Student: The target is an HTH gntR-type domain-containing protein: MQIRPGNPPPRSPVSRPTYQRIADELRQRIITGIYAPGDRLPSRQAIADEFGAGMGAAAQALRQLVAEGHVVARTGSGTYVRSRPPVRRLTRSWYREARGGSPFRADMSAQSLRGGWECSSETVVAPADIADRLAVEPAAPVMRTRYTFTADDEPVMLSTSYEPLEITRGTPVVLPEDGPHAGRGVVERMREIGQEITYAAEIVTARLAEAEEVDRLGVSRGQVVMVIQRTYSTAERPVETADIVVPVDRYELAYMIPVRQE

The starting minibinder is: NKKLIEKRLRELYALQGQFNKVARKIKKSSGEEKKALIKEAISLTVKIMALANKILKNDPDNEHAQFAVKDAKSYRKKLKKMQ

Computed backbone of the complex, before any changes:
Amino acid sequence: MQIRPGNPPPRSPVSRPTYQRIADELRQRIITGIYAPGDRLPSRQAIADEFGAGMGAAAQALRQLVAEGHVVARTGSGTYVRSRPPVRRLTRSWYREARGGSPFRADMSAQSLRGGWECSSETVVAPADIADRLAVEPAAPVMRTRYTFTADDEPVMLSTSYEPLEITRGTPVVLPEDGPHAGRGVVERMREIGQEITYAAEIVTARLAEAEEVDRLGVSRGQVVMVIQRTYSTAERPVETADIVVPVDRYELAYMIPVRQE
Amino acid sequence: NKKLIEKRLRELYALQGQFNKVARKIKKSSGEEKKALIKEAISLTVKIMALANKILKNDPDNEHAQFAVKDAKSYRKKLKKMQ
């Protein structure tokens, strides 16, 4: 190893604000495990005393660690190292839609969790983006079913599903979760009415959770969610589209995609 | 009584299917043909509501019959505006 003589000095010495120096040191202690998940951090006064700093700098350092997601403030109790639950895997496998029973329950059961849901169905006028996805006229009537999915009774993801009434009216599946095919998933319900789904398209994006989603999922304000825009199609047309909302700090998506040589 | 409700639900689905076929034809029609199809569609909404109400007499919580009444009422309003 050759040290290069005559290296110029750094262009500027870094003069970090005091709160940044505090935040950097506390972050290092969290990363190295000096403060373990679930641990309570020292008080603002104790931090200020340790670093020879003001209470304002200590408070600002803690606010930065909260914004970074390293700690959570609990009103009247202090600031704690964020405890992360194990990240659970949601498998996006098309085969699970093809055979009986609830695909969601099957996913949860594979992880030793009891899957369930609450839902409501309502006829609505298709929003413009939904009409585009379904290839129906603007404002066409669609059945909207809103789901809150649970695992061991805890909310884990949300779904809003839309099905064109021009397809499902006059069939037992017009109310997806009421009737002989309730709980069986979109692919099976559509097959029972002669709609053979041949592919699914998923577009995955991320955004901050909306206020309603914060309440329904029981997540923190500022939680990032994945949004899966899934559309099921027959060879001839789309027959169902959904927005599926999944918290990123609890779940990861895993895709198993068959690869054919021909 | 279960069997009667199931039979009436199958008949209800069939009427709603007939309505769907007529509604698709209305979209592609004009003139006197369209006027006749609208008249037929309105008649179907009356039949749908009558059968759904029969189901509701024996099974007031039947969500498929409740949907059928609500849906037929909504379409009847739209169809009368098209006359």

All structures and outcomes here are computed predictions, not measurements.

How would you characterise the effect of His64Gln on binding?

Tutor: Strongly unfavourable, by prediction. His64, in the binder's third helix, rests against the target's Pro172, Leu175 and Asp178, and hydrogen-bonds to both the side chain and backbone of Asp178. The glutamine variant cannot be placed reliably on the target, suggesting that a flexible amide does not replace the ring.

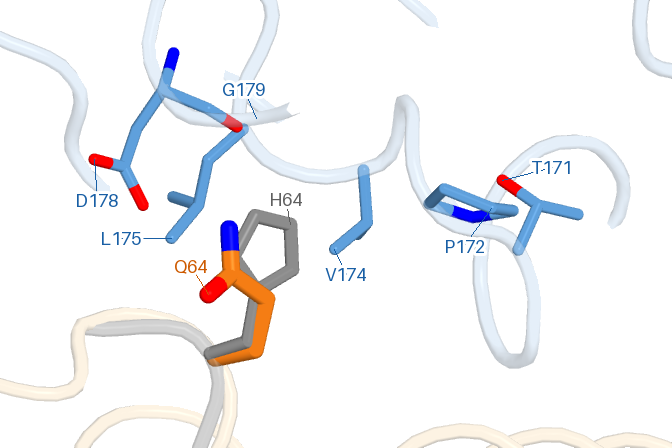
His64Gln overlaid on the parent's pose, with the old side chain gray, the new one orange, and target residues including Pro172, Leu175 and Asp178 blue. Throughout, dashed lines are the polar contacts of just the one model drawn; only those that persist from model to model count as bonds in the text.

Student: Is His64Asp likely to make the binder stickier?

Tutor: No, it is predicted to be far less sticky, again without a dependable binding arrangement. Aspartate would put a negative charge beside the target's Asp178, probably adding repulsion to the loss of the ring.

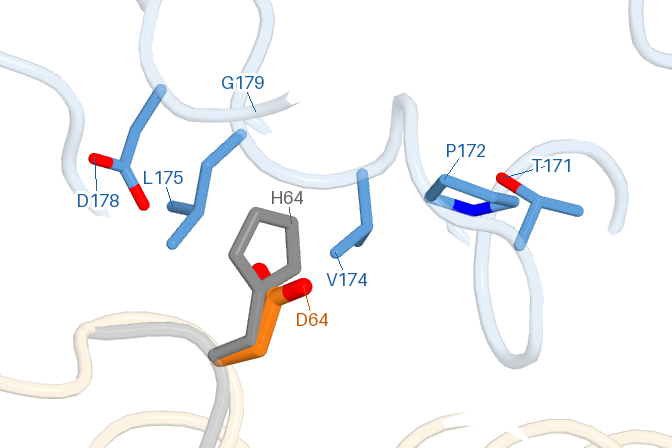
His64Asp overlaid on the parent's pose, near target Pro172, Leu175 and Asp178.

Student: Relative to the parent sequence, is the Glu63Lys variant tighter or looser?

Tutor: Tighter, in the model. Glu63, on the binder's third helix, holds its negative charge close to the target's Asp178. Lysine keeps that contact, and although no salt bridge appears, removing the repulsion plausibly explains the gain. This variant becomes the parent sequence.

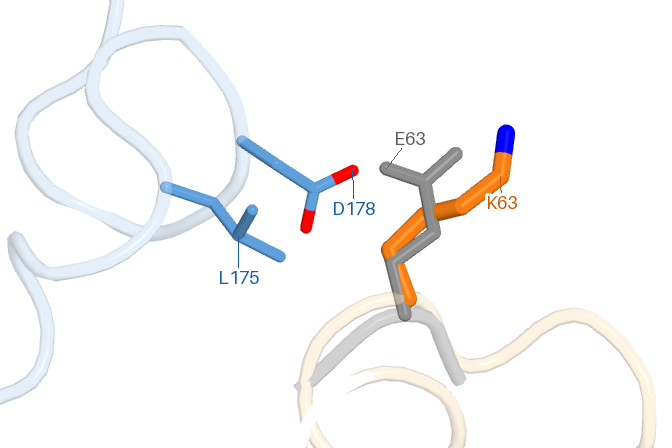
Glu63Lys beside target Leu175 and Asp178.

Student: How would you rate His64Asn?

Tutor: Very harmful to predicted binding. The shorter asparagine only grazes the target loop around Pro172 and loses the hydrogen bonds to Asp178. The binder's first helix suffers too: Asn20 stops nestling against target Arg169, and Lys27 loses its salt bridge to target Glu166.

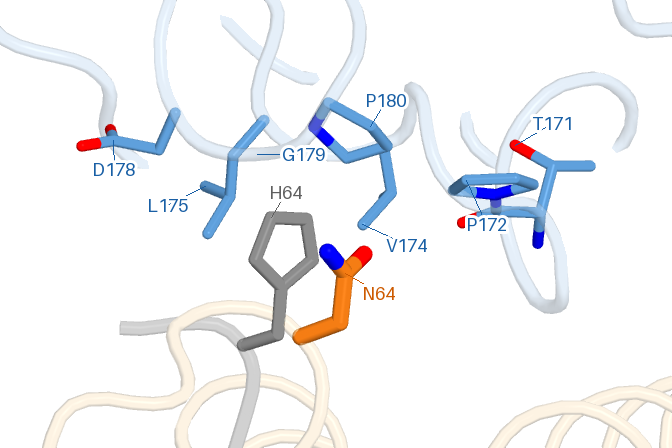
His64Asn with target Thr171, Pro172, Val174, Asp178 and Gly179.

Student: I'm thinking about Phe67Leu. Worth it?

Tutor: Probably not; binding is predicted to fall sharply. Phe67, on the binder's third helix, sits against the target's hydrophobic Met143, Leu165 and Val174. Leucine touches Leu175 but no longer reaches Leu165, so it may be too small for this patch. Elsewhere, binder Tyr75 gains a hydrogen bond to target Arg169, while binder Asn20 loses its packing there.

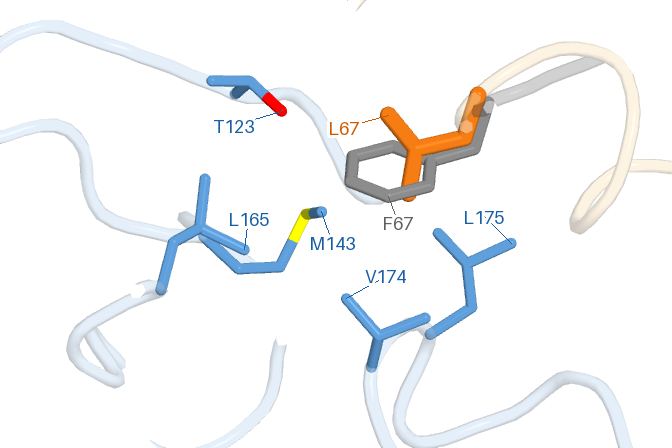
Phe67Leu among target Met143, Leu165, Val174 and Leu175.

Student: In which direction does His64Met shift affinity?

Tutor: Downward, the model predicts, though less steeply than the earlier substitutions here. Methionine preserves contact with target Pro172, Leu175 and Asp178 but lacks the hydrogen bonds. That suggests both shape and polar bonding matter.

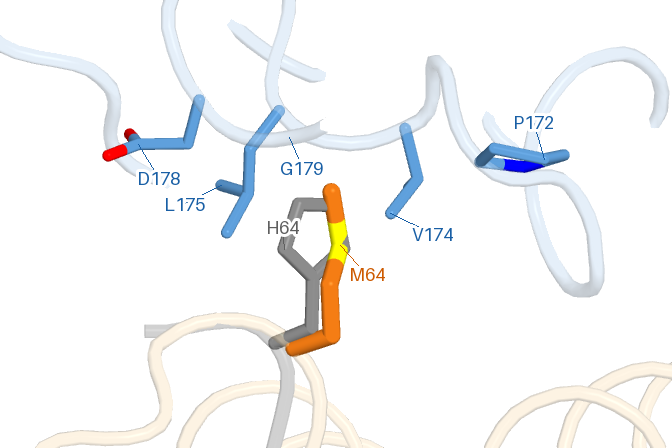
His64Met against target Pro172, Leu175 and Asp178.

Student: What effect does Arg24Gln have on binding?

Tutor: A favourable one: predicted binding improves, and the substitution joins the parent sequence. Either side chain at this first-helix position only brushes target Glu166. However, binder Phe19 now meets target Arg169, and binder Asn20 settles against Glu166 and hydrogen-bonds to its backbone. The benefit seems indirect, perhaps from closer seating of the helix.

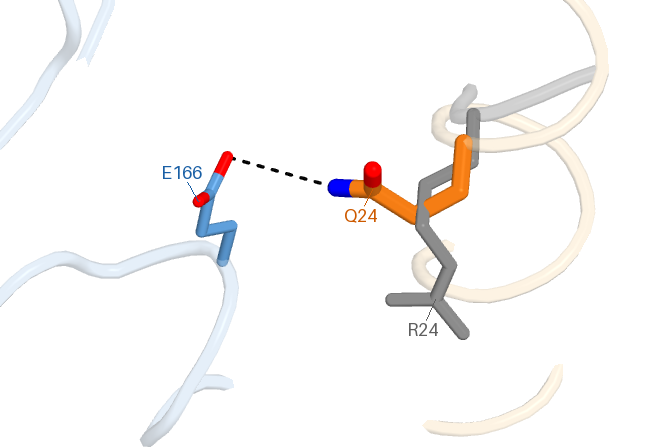
Arg24Gln near target Glu166.

Student: Is Arg76Leu likely to make the binder stickier?

Tutor: No, predicted binding is about the same. Neither arginine nor leucine at this third-helix position keeps a lasting contact with the target, so the parent sequence retains arginine.

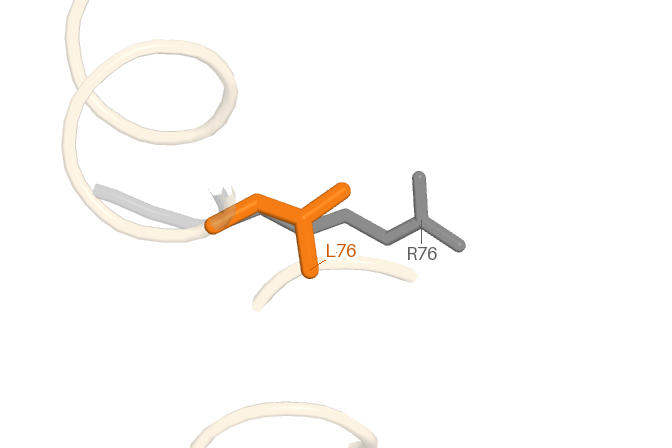
Arg76Leu, with no target residue close enough to draw.

Student: Is the Gln16Glu variant tighter or looser than the parent sequence?

Tutor: Much looser, by prediction. Both side chains lie against target Gly170 from the first helix, but with glutamate, binder His64 loses its hold on target Pro172, Leu175 and the Asp178 backbone. A new negative charge may sit poorly on this rather acidic surface and shift the binder, though the local contact doesn't show why.

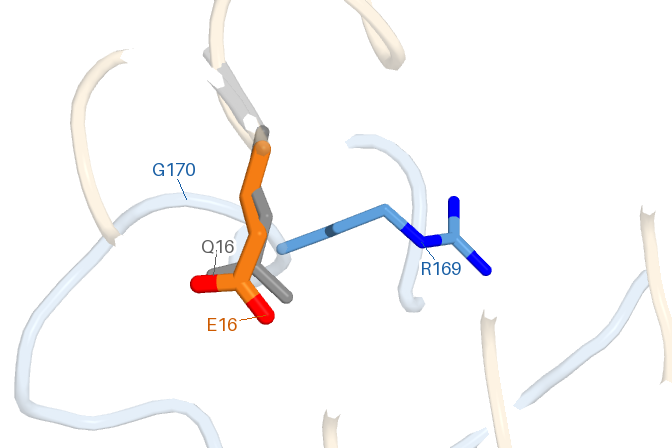
Gln16Glu beside target Arg169 and Gly170.

Student: How does Tyr75Ile rate as a modification?

Tutor: Beneficial, according to the prediction, and it is carried forward. Tyrosine and isoleucine both lean on target Arg169 from the third helix. A compact hydrophobic side chain may suit arginine's aliphatic stem, but the contacts alone don't explain the gain.

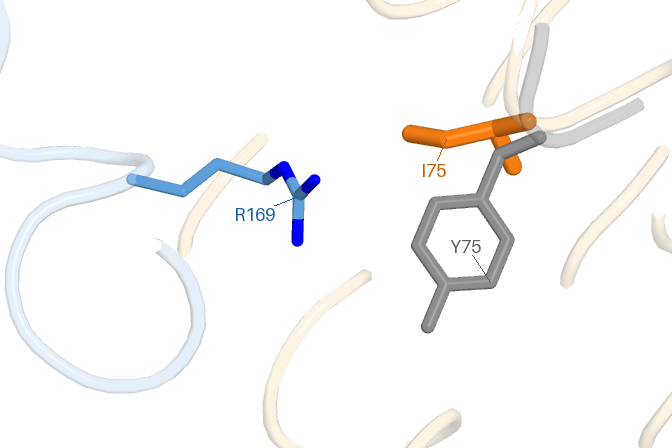
Tyr75Ile against target Arg169.

Student: Would Asn20Ser be worth making?

Tutor: Probably not; weaker binding is expected. From the binder's first helix, Asn20 hydrogen-bonds to the target backbone at Leu165, Glu166 and Arg169, and to the Arg169 side chain. Serine hardly reaches Arg169, and binder Gln16 loses its contact with that arginine too. Serine appears too short to sustain the network.

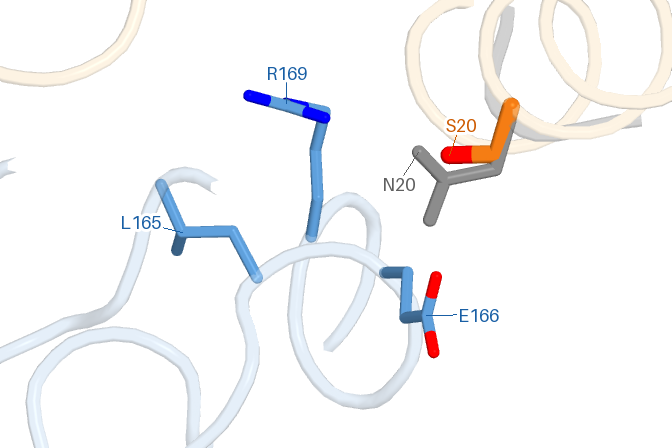
Asn20Ser with target Leu165, Glu166 and Arg169.

Student: Which way does Phe67Trp move affinity?

Tutor: Neither way; computed affinity is about unchanged, so phenylalanine stays. Tryptophan keeps the hydrophobic contacts, extends to target Arg169 and Leu175, and hydrogen-bonds to target Thr123. Meanwhile, binder His64 loses its hydrogen bond to the target's Asp178 side chain, so gains and losses may cancel.

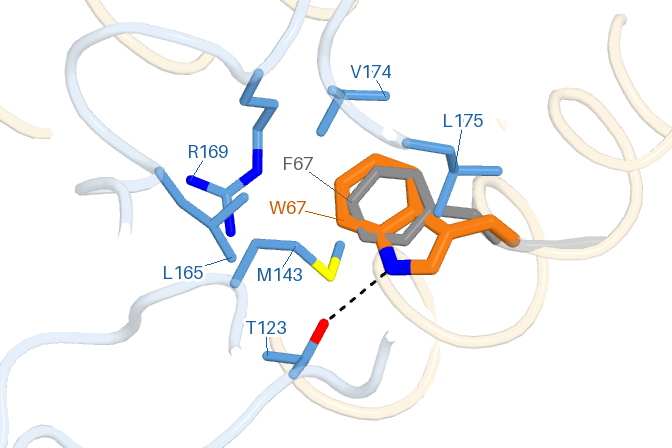
Phe67Trp among target Thr123, Met143, Leu165, Arg169, Val174 and Leu175.

Student: How would you describe the effect of Lys39Ala?

Tutor: Neutral: modelled binding is essentially unaltered, and the substitution is not kept. This position is on the binder's second helix, where neither side chain steadily engages the target.

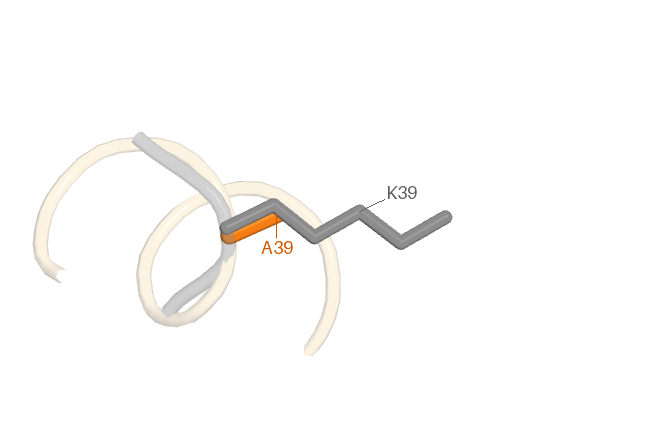
Lys39Ala, with no target residue near enough to show.

Student: In the current parent sequence, is His64Asn likely to make the binder stickier?

Tutor: No, it is again predicted to be less sticky. Asparagine merely skims the target loop and gives up the hydrogen bonds to Asp178, while binder Asn20 loses its bond to the target's Glu166 backbone. The intervening substitutions apparently don't make histidine dispensable.

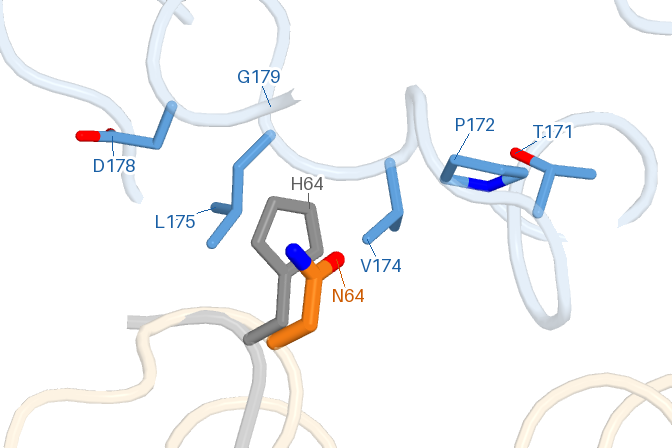
His64Asn near target Thr171, Pro172, Val174, Leu175 and Asp178.

Student: Which variant ranks best overall?

Tutor: Arg24Gln/Glu63Lys/Tyr75Ile, which ranks far above the start and has a confidently predicted interface. Its sequence is: NKKLIEKRLRELYALQGQFNKVAQKIKKSSGEEKKALIKEAISLTVKIMALANKILKNDPDNKHAQFAVKDAKSIRKKLKKMQ

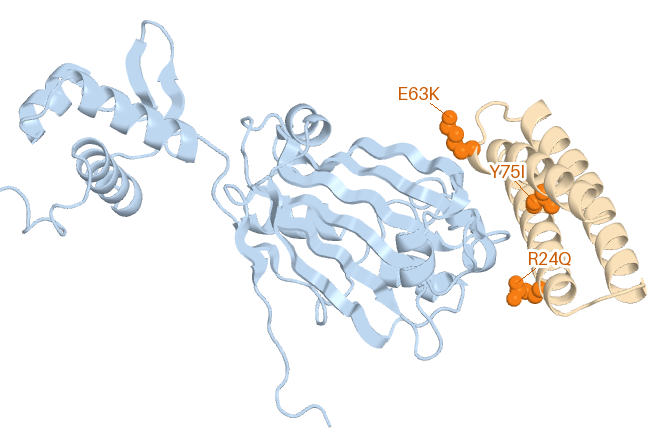
The final complex, with the target pale blue, the binder pale orange and the Arg24Gln/Glu63Lys/Tyr75Ile side chains as orange spheres.

Student: So what does this target want from a binder?

Tutor: The predictions favor an interface carried by the binder's first and third helices. On the third, they favor histidine at 64, fitting the target loop and bonding to Asp178, and a large aromatic at 67, covering target Met143, Leu165 and Val174. Lysine is preferred to glutamate at 63, and isoleucine to tyrosine at 75.

On the first helix, they favor asparagine at 20 to bond with the target backbone, and neutral glutamine at 16 and 24. The model also shows salt bridges from binder Lys27 to target Glu137 and Glu166, and from binder Asp71 to target Arg169, though no variant substitutes those residues.

The predictions argue against acidic side chains at 16, 63 and 64, against shrinking 20 or 67, and against every tested replacement of His64.